# Nanobody mutations at the interface with a putative transcriptional regulator

The target is a putative transcriptional regulator with C-terminal CBS domains, from Alphaproteobacteria.

Target sequence (possibly one domain of the protein): MQPMDLIARNEAQLAASLRRFRKKAGLTQADVGRAVQMRQATISELEAGSGAKLETLFAVLSALNLELVVRPRDANADIALEDLF

Starting nanobody, numbered sequentially along the chain: QVQLQESGGGLVQAGGSLRLSCAASGSIFGLLDMDWDRQAPGKQRELVATILVDGIAFYADSVKGRFTISRDNAKNTVYLQMNSLKPEDTAVYYCNADDELGDSPDSYYWGQGTQVTVSS

Here is the predicted structure of the unmutated complex.
């Protein structure tokens, strides 16, 4: 499965996306926890958007075969248009 | 339990348009984030578009600007408007749903698929 780039602009959106990808993979929170050697409750806190550690986020991304992409938002596109004139 | 039924697929010439519908049966439509996936023959299934409960939508780069996902909560239906269709868009299109309140994979629901064929 080739996933599309999902845009997450806050913790809640990112958390919801991780929950969705986990479920699509057929995995429970406990399954992911075992894969990354963390408690199920830690995975649950990440998926609730409750301020998880970056270490937890990257471990879960790796377990789900996901990566984080940082790129400019629409504001940079607007600035670029103005700079071109 | 949620059941999903896609419709609106068919044969269309390149450059044409189709509108897919996905009707959700069951009581929790307002709690569902909805996806459209597609799978072309011999290829892996890929995510095309998603629409969240609050109406925020996301698209694969390959369809951005050509496809629009929308939802009608009164009809418990999600739509995929497909414009400027290309032969590369030929695939079975699946509607899928994620129950925001569910924690297990059993709270993710898979559609049956509708064929879209774009002739060159």
């Amino acid at each position: 499965m080739q996933p599309m780039d999902l845009i997450a602009r806050n913790e809640a959106q990112l958390a919801a996306s991780l929950r969705r990808f986990r479920k699509k993979a057929g995995l429970t929170q406990a399954d992911v926890g075992r894969a990354v050697q963390m408690r199920q409750a830690t995975i649950s806190e990440l998926e609730a958007g409750s301020g998880a550690k970056l270490e937890t986020l990257f471990a879960v991304l790796s377990a789900l075969n996901l990566e984080l992409v940082v790129r400019p938002r629409d504001a940079n596109a607007d600035i670029a248009l103005e700079d071109l004139f | 339990q949620v059941q999903l039924q896609e419709s609106g697929g068919g044969l269309v010439q390149a450059g044409g348009s189709l509108r897919l519908s996905c009707a959700a049966s069951g009581s929790i439509f307002g709690l569902l984030d909805m996806d459209w996936d597609r799978q072309a023959p011999g290829k892996q299934r890929e995510l095309v578009a998603t629409i969240l409960v609050d109406g925020i939508a996301f698209y694969a780069d390959s369809v951005k600007g050509r496809f629009t996902i929308s939802r009608d909560n009164a009809k418990n239906t999600v739509y995929l408007q497909m414009n400027s269709l290309k032969p590369e868009d030929t695939a079975v299109y699946y509607c899928n749903a994620d129950d925001e309140l569910g924690d297990s994979p059993d709270s993710y629901y898979w559609g049956q698929g509708t064929q879209v064929t774009v002739s060159s």

All structures and binding effects described here are computed rather than measured.

## Aspartates in CDR1 and CDR3

Trial 1 introduces D35N in CDR1 of the binder, where the aspartate only grazes target R20. Predicted affinity is lower than for the starting design. The variant has no reliable pose, so its contacts are unknown. Asparagine keeps the size of aspartate but loses the charge, which suggests that attraction to the basic target helix matters even without close contact.

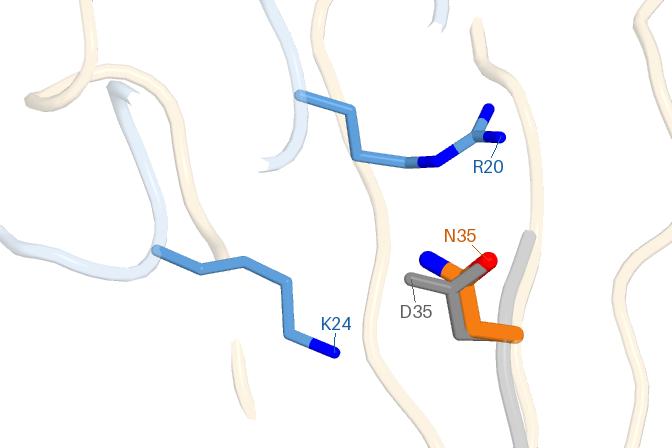
D35N overlaid on the earlier design's pose near target R20 and K24, with the old side chain in gray, the new one in orange and target residues in blue. In every panel, a dashed line is a polar contact in that particular model; the text counts only contacts that most of the models share.

Trial 2 combines D35Q with D99S in CDR3. D35 lies at the fringe of target R20, and D99 hydrogen-bonds through its backbone to target K23. The pair is computed to be unfavorable, and the complex cannot be modelled with confidence. Removing negative charge opposite a basic surface is a plausible cause, although the effects of the two mutations cannot be separated.

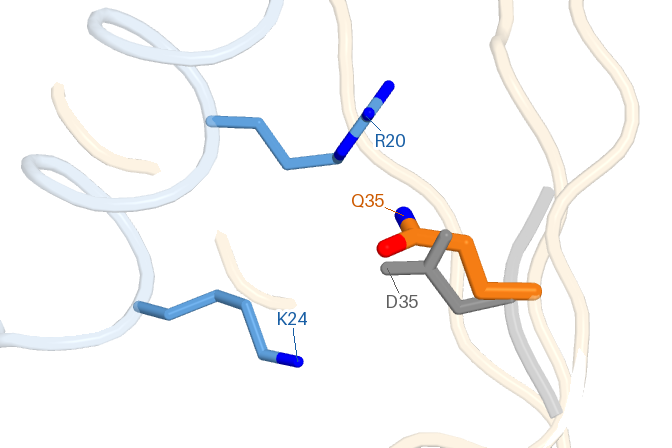
D35Q overlaid on the earlier design's pose, with target R20 and K24.

Trial 3 makes D98K and D103P in CDR3. D98 forms salt bridges with target R19 and K23, while the backbone of D103 hydrogen-bonds to target R22. Together the mutations are predicted to be damaging, and no dependable pose emerges. Lysine may be repelled by the basic residues that aspartate attracted, and proline may distort the loop backbone.

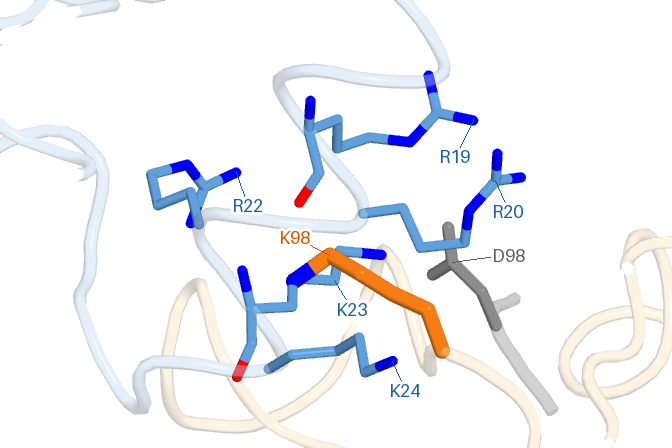
D98K superimposed on the earlier design's pose, with target R19, R20, R22, K23 and K24.

## CDR2 and the CDR3 packing residues

Trial 4 tests L52E in CDR2, where leucine has marginal contact with target R20. Predicted affinity is higher, and this variant replaces the starting design as the current lead. E52 is likewise only just in reach of R20. Elsewhere, binder F58 gains packing against target L6, and binder D98 loses its salt bridge with target R19. These contacts do not clearly explain the gain, though added negative charge may suit the basic helix.

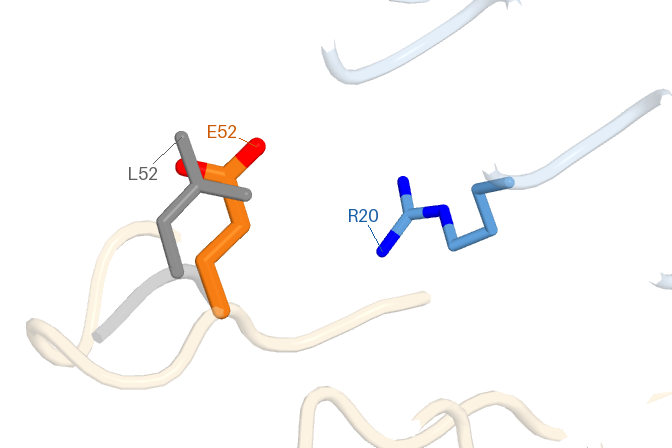
L52E beside target R20.

Trial 5 makes P105I in CDR3. The proline rests against G26, L27 and T28, in the target loop that follows the basic helix. The mutation is predicted to be strongly damaging, and the variant's placement is uncertain. Proline restricts the backbone, and CDR3 may depend on that restraint in this particular sequence background.

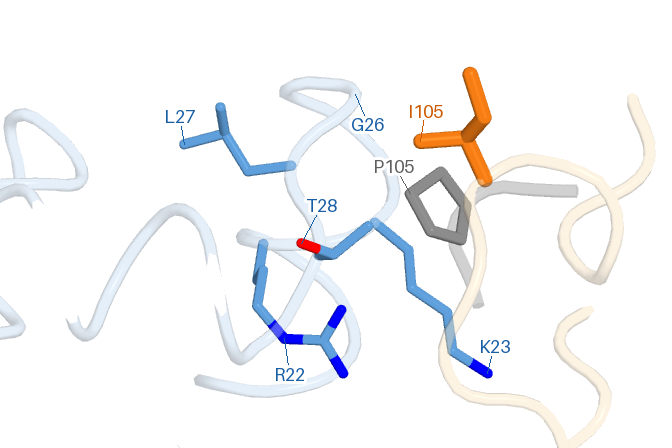
P105I with target R22, K23, G26, L27 and T28.

Trial 6 pairs Y59E in CDR2 with Y108A in CDR3. Y59 makes glancing contact with target M4, whereas Y108 lies against target K23 and K24. Predicted affinity is much lower, with no trustworthy pose. An aromatic ring can cover the aliphatic stems of lysines as alanine cannot, so lost packing is a reasonable explanation, but Y59E may also contribute.

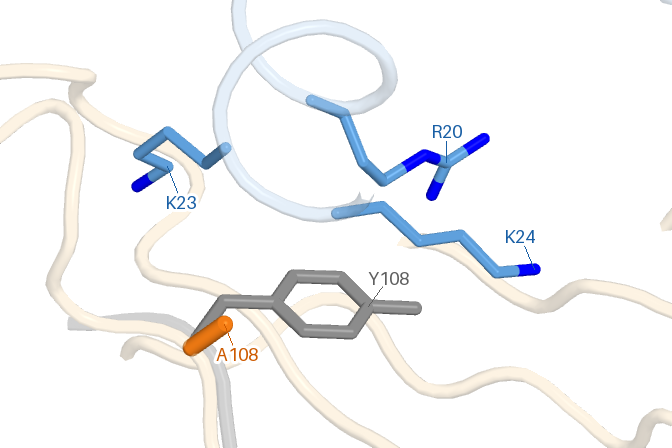
Y108A overlaid on the earlier design's pose, with target R20, K23 and K24.

## CDR1 and CDR3 along the helix and adjoining loop

Trial 7 examines D33E in CDR1, where the aspartate is at the edge of contact with target R20. The mutation is predicted to be tolerated, with essentially no change, and is not carried forward. The longer E33 forms a salt bridge with R20. An exposed ion pair may gain little once the costs of shedding water and ordering the side chain are paid.

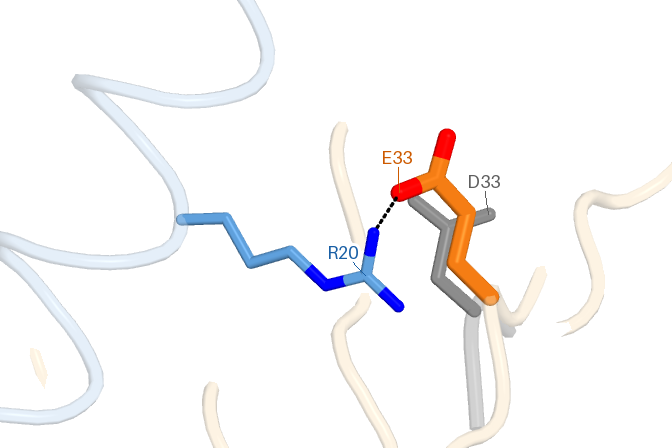
D33E beside target R20.

Trial 8 introduces E100V and S104E in CDR3. E100 has only slight contact with target R19, as does S104 with target K23. The combination is computed to be favorable, and both mutations join L52E in the current lead. The backbone of V100 now hydrogen-bonds to target R19. E104 forms a salt bridge with target R22, packs against target T28 and hydrogen-bonds to the backbone of target Q29. Glutamate seems to have the reach and charge to span the helix and loop, although the gain belongs to the pair.

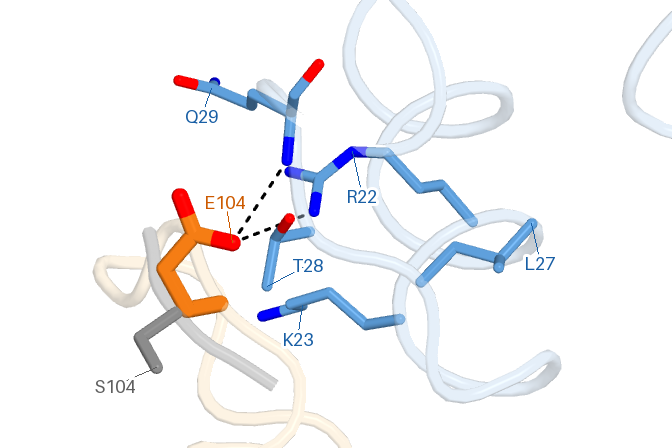
S104E with target R22, K23, L27, T28 and Q29.

Trial 9 combines F58W in CDR2 with P105R in CDR3. F58 sits against target L6 and I7, and P105 against target G26, L27 and T28. Predicted affinity falls far below that of the current lead, and the binding mode is unresolved. Tryptophan may be too large for the hydrophobic patch, or arginine may be poorly accommodated near target R22 and K23.

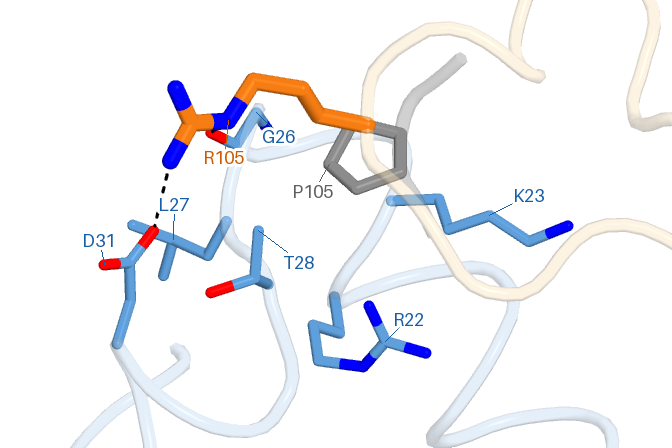
P105R with target R22, K23, G26, L27, T28 and D31.

Trial 10 brings together D33E and E104L. In the current lead, D33 forms a salt bridge with target R20, and E104 engages target R22, T28 and Q29. The pair is computed to be highly unfavorable. E33 pairs with target R19 instead, L104 only brushes target K23 and T28, and binder V100 loses its backbone hydrogen bond to R19. Because D33E alone was neutral in an earlier background, loss of the polar contacts at position 104 is the likelier cause.

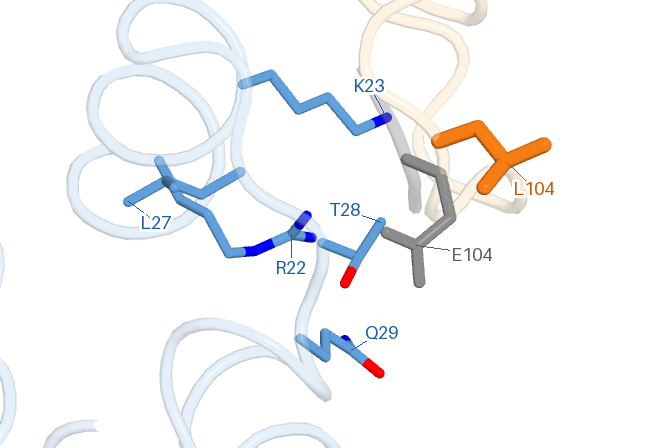
E104L with target R22, K23, L27, T28 and Q29.

## Binder residues facing the target's N-terminus, helix and loop

Trial 11 makes Y59W and Y108E. Y59 is on the periphery of target M4, and Y108 covers target K23 and K24. Predicted affinity is far lower, and no convincing pose is found. Glutamate complements lysine in charge but lacks the broad face of tyrosine, which may matter more here. An effect of the larger ring at position 59 cannot be excluded.

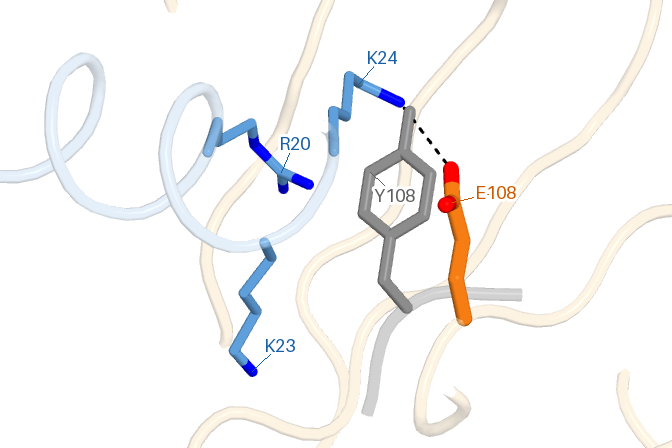
Y108E with target R20, K23 and K24.

Trial 12 tests D98N. In the current lead, this aspartate packs against target R20 and forms a salt bridge with target K23. The mutation is predicted to be advantageous and is carried forward. N98 retains the packing on R20 and contacts K23 through a hydrogen bond. The contacts alone do not account for the gain, but a neutral amide may be easier to bury among the binder's many acidic groups.

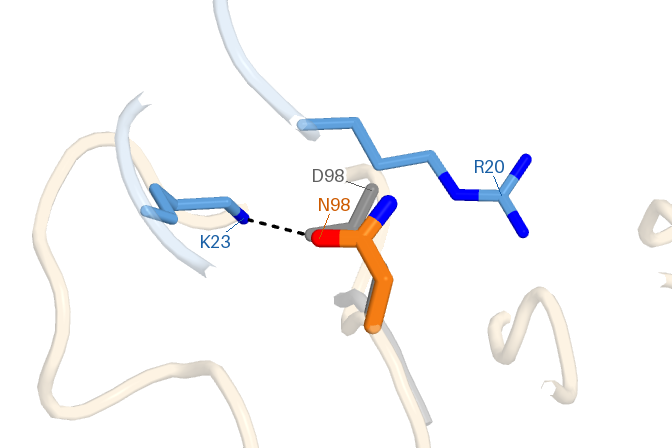
D98N with target R20 and K23.

Trial 13 combines M34L in CDR1 with P105I. M34 scarcely reaches target R20, while P105 lies on target G26, L27 and T28. Predicted affinity is higher, and both mutations enter the current lead. L34 has no persistent target contact, and I105 packs against G26 and L27, so added contact does not explain the result. P105I was strongly unfavorable in trial 5, and its effect therefore appears to depend on context. M34L, or the intervening D98N, E100V and S104E, may alter how the loop accommodates isoleucine.

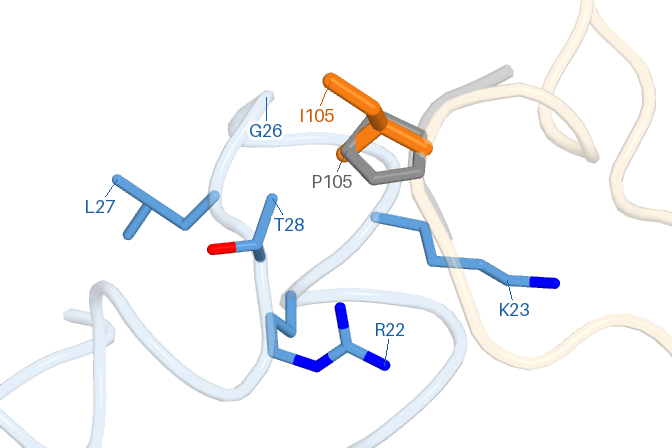
P105I in the trial 13 variant, with target R22, K23, G26, L27 and T28.

Trial 14 introduces D33G and Y59W. D33 both packs against target R20 and forms a salt bridge with it, while Y59 just skims target M4. The combination is predicted to be severely damaging and yields no reliable pose. Glycine removes the side chain that engaged R20 and may loosen CDR1. However, Y59W also appears in trial 11, so neither mutation can be singled out.

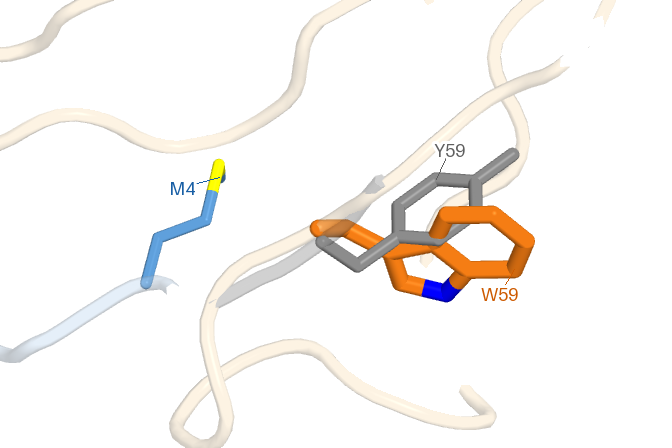
Y59W superimposed on the earlier design's pose, beside target M4.

## Positions around target R20, K23 and K24

Trial 15 makes G102I in CDR3, where the glycine backbone hydrogen-bonds to target K23. Predicted affinity is much lower. The I102 backbone bonds to both R19 and K23 of the target, and binder D103 and I105 gain packing on target R19 and T28, respectively. Meanwhile, binder V100 loses its bond to R19, and binder E104 loses its salt bridge with target R22 and its packing on T28. A branched residue probably reshapes the turn that glycine permits, exchanging valuable contacts for less useful ones.

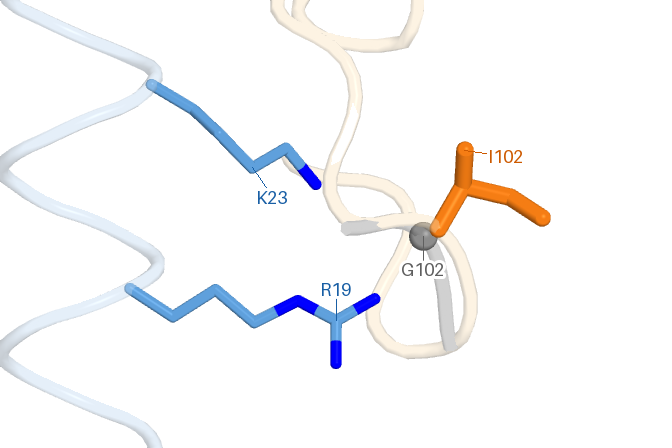
G102I with target R19 and K23.

Trial 16 examines Y108W alone, replacing the tyrosine that rests on target K23 and K24. It is computed to be strongly unfavorable. W108 keeps that packing and extends to target R20. Binder N96 gains a hydrogen bond to K24 and binder I105 gains packing on K23, but binder N98 no longer packs against R20. The larger ring may crowd N98, which suggests that the fit of tyrosine matters more than aromatic surface alone.

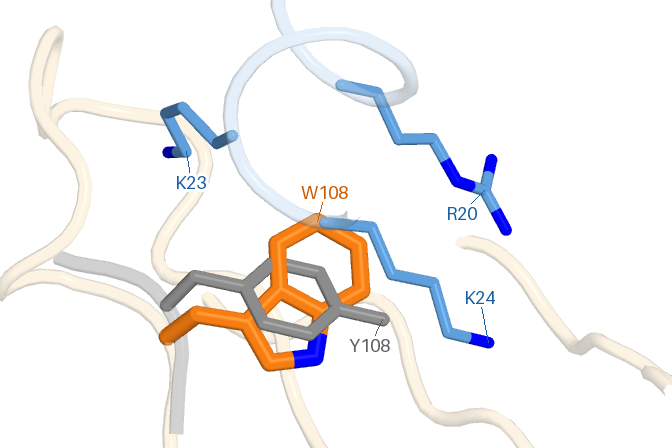
Y108W with target R20, K23 and K24.

Trial 17 pairs N98E with Y108D. N98 packs against target R20 and hydrogen-bonds to target K23, and Y108 contacts target K23 and K24. Predicted affinity drops sharply, and the complex is not confidently modelled. Both mutations add negative charge opposite basic residues, but this apparently cannot compensate for losing the ring, the compact amide or both.

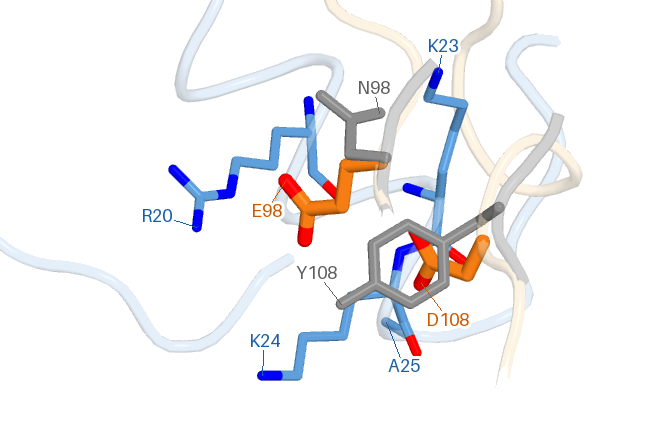
N98E and Y108D overlaid on the earlier design's pose, with target R20, K23, K24 and A25.

Trial 18 combines D35Y with Y108L. In the current lead, D35 forms salt bridges with target R20 and K24, and Y108 lies across target K23 and K24. The pair is predicted to be highly damaging, with no dependable pose. Tyrosine at position 35 gives up the charge and adds bulk, while leucine at position 108 lacks a flat aromatic face. Either could disturb the contacts around K24.

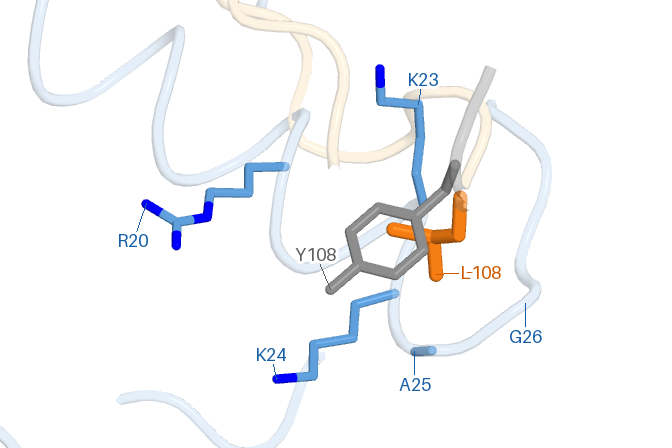
Y108L overlaid on the earlier design's pose, with target R20, K23, K24, A25 and G26.

## The resulting interface

The best design overall is the trial 13 variant, carrying M34L, L52E, D98N, E100V, S104E and P105I. Its predicted affinity is far higher than that of the starting nanobody, and its interface is modelled with moderate confidence.

Final sequence: QVQLQESGGGLVQAGGSLRLSCAASGSIFGLLDLDWDRQAPGKQRELVATIEVDGIAFYADSVKGRFTISRDNAKNTVYLQMNSLKPEDTAVYYCNANDVLGDEIDSYYWGQGTQVTVSS

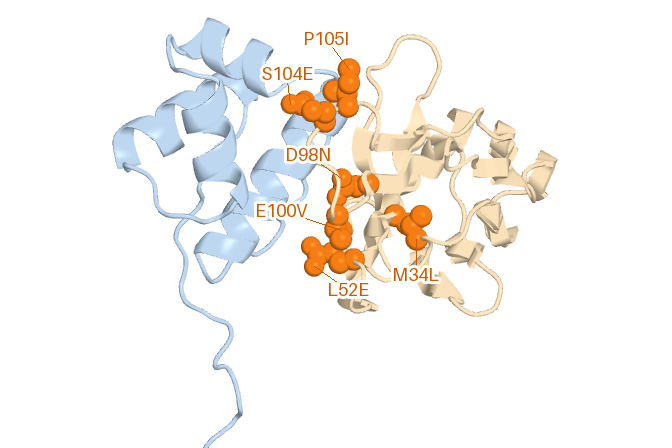
The whole final complex, with the target in pale blue, the binder in pale orange and side chains that differ from the start as orange spheres.

## What the predictions favor against this target

The predictions favor acidic side chains placed around the target's basic helix. Binder D33, D35 and E52 form salt bridges with target R20, supported by a hydrogen bond from binder T50, while D35 and framework D37 pair with target K24. Glutamate at binder position 104 links target R22 to T28 and Q29. Negative charge is not preferred everywhere, since position 98 does better with asparagine than with aspartate.

CDR3 also needs a suitable shape. The backbones of binder D99, V100, G102 and D103 hydrogen-bond along target R19, R22 and K23, with S107 also bonding to K23, and glycine is favored at position 102. Binder Y108 covers target K23 and K24, with framework W110 beside it on K24. Position 105 packs against the target loop using proline or, in a suitable background, isoleucine. At the target's N-terminus, binder F58 provides a hydrophobic surface for M4, L6 and I7, aided by framework L47 on M4.

The clearest changes to avoid are neutralizing binder D35 and introducing G102I or Y108W, each predicted to be damaging on its own. Evidence from paired mutations also argues, less directly, against leucine at 104, positive charge at 98 or 105, other replacements of Y108, and changes to F58 or Y59. The predictions favor preserving this arrangement of charge and loop shape over simply adding bulk or contacts.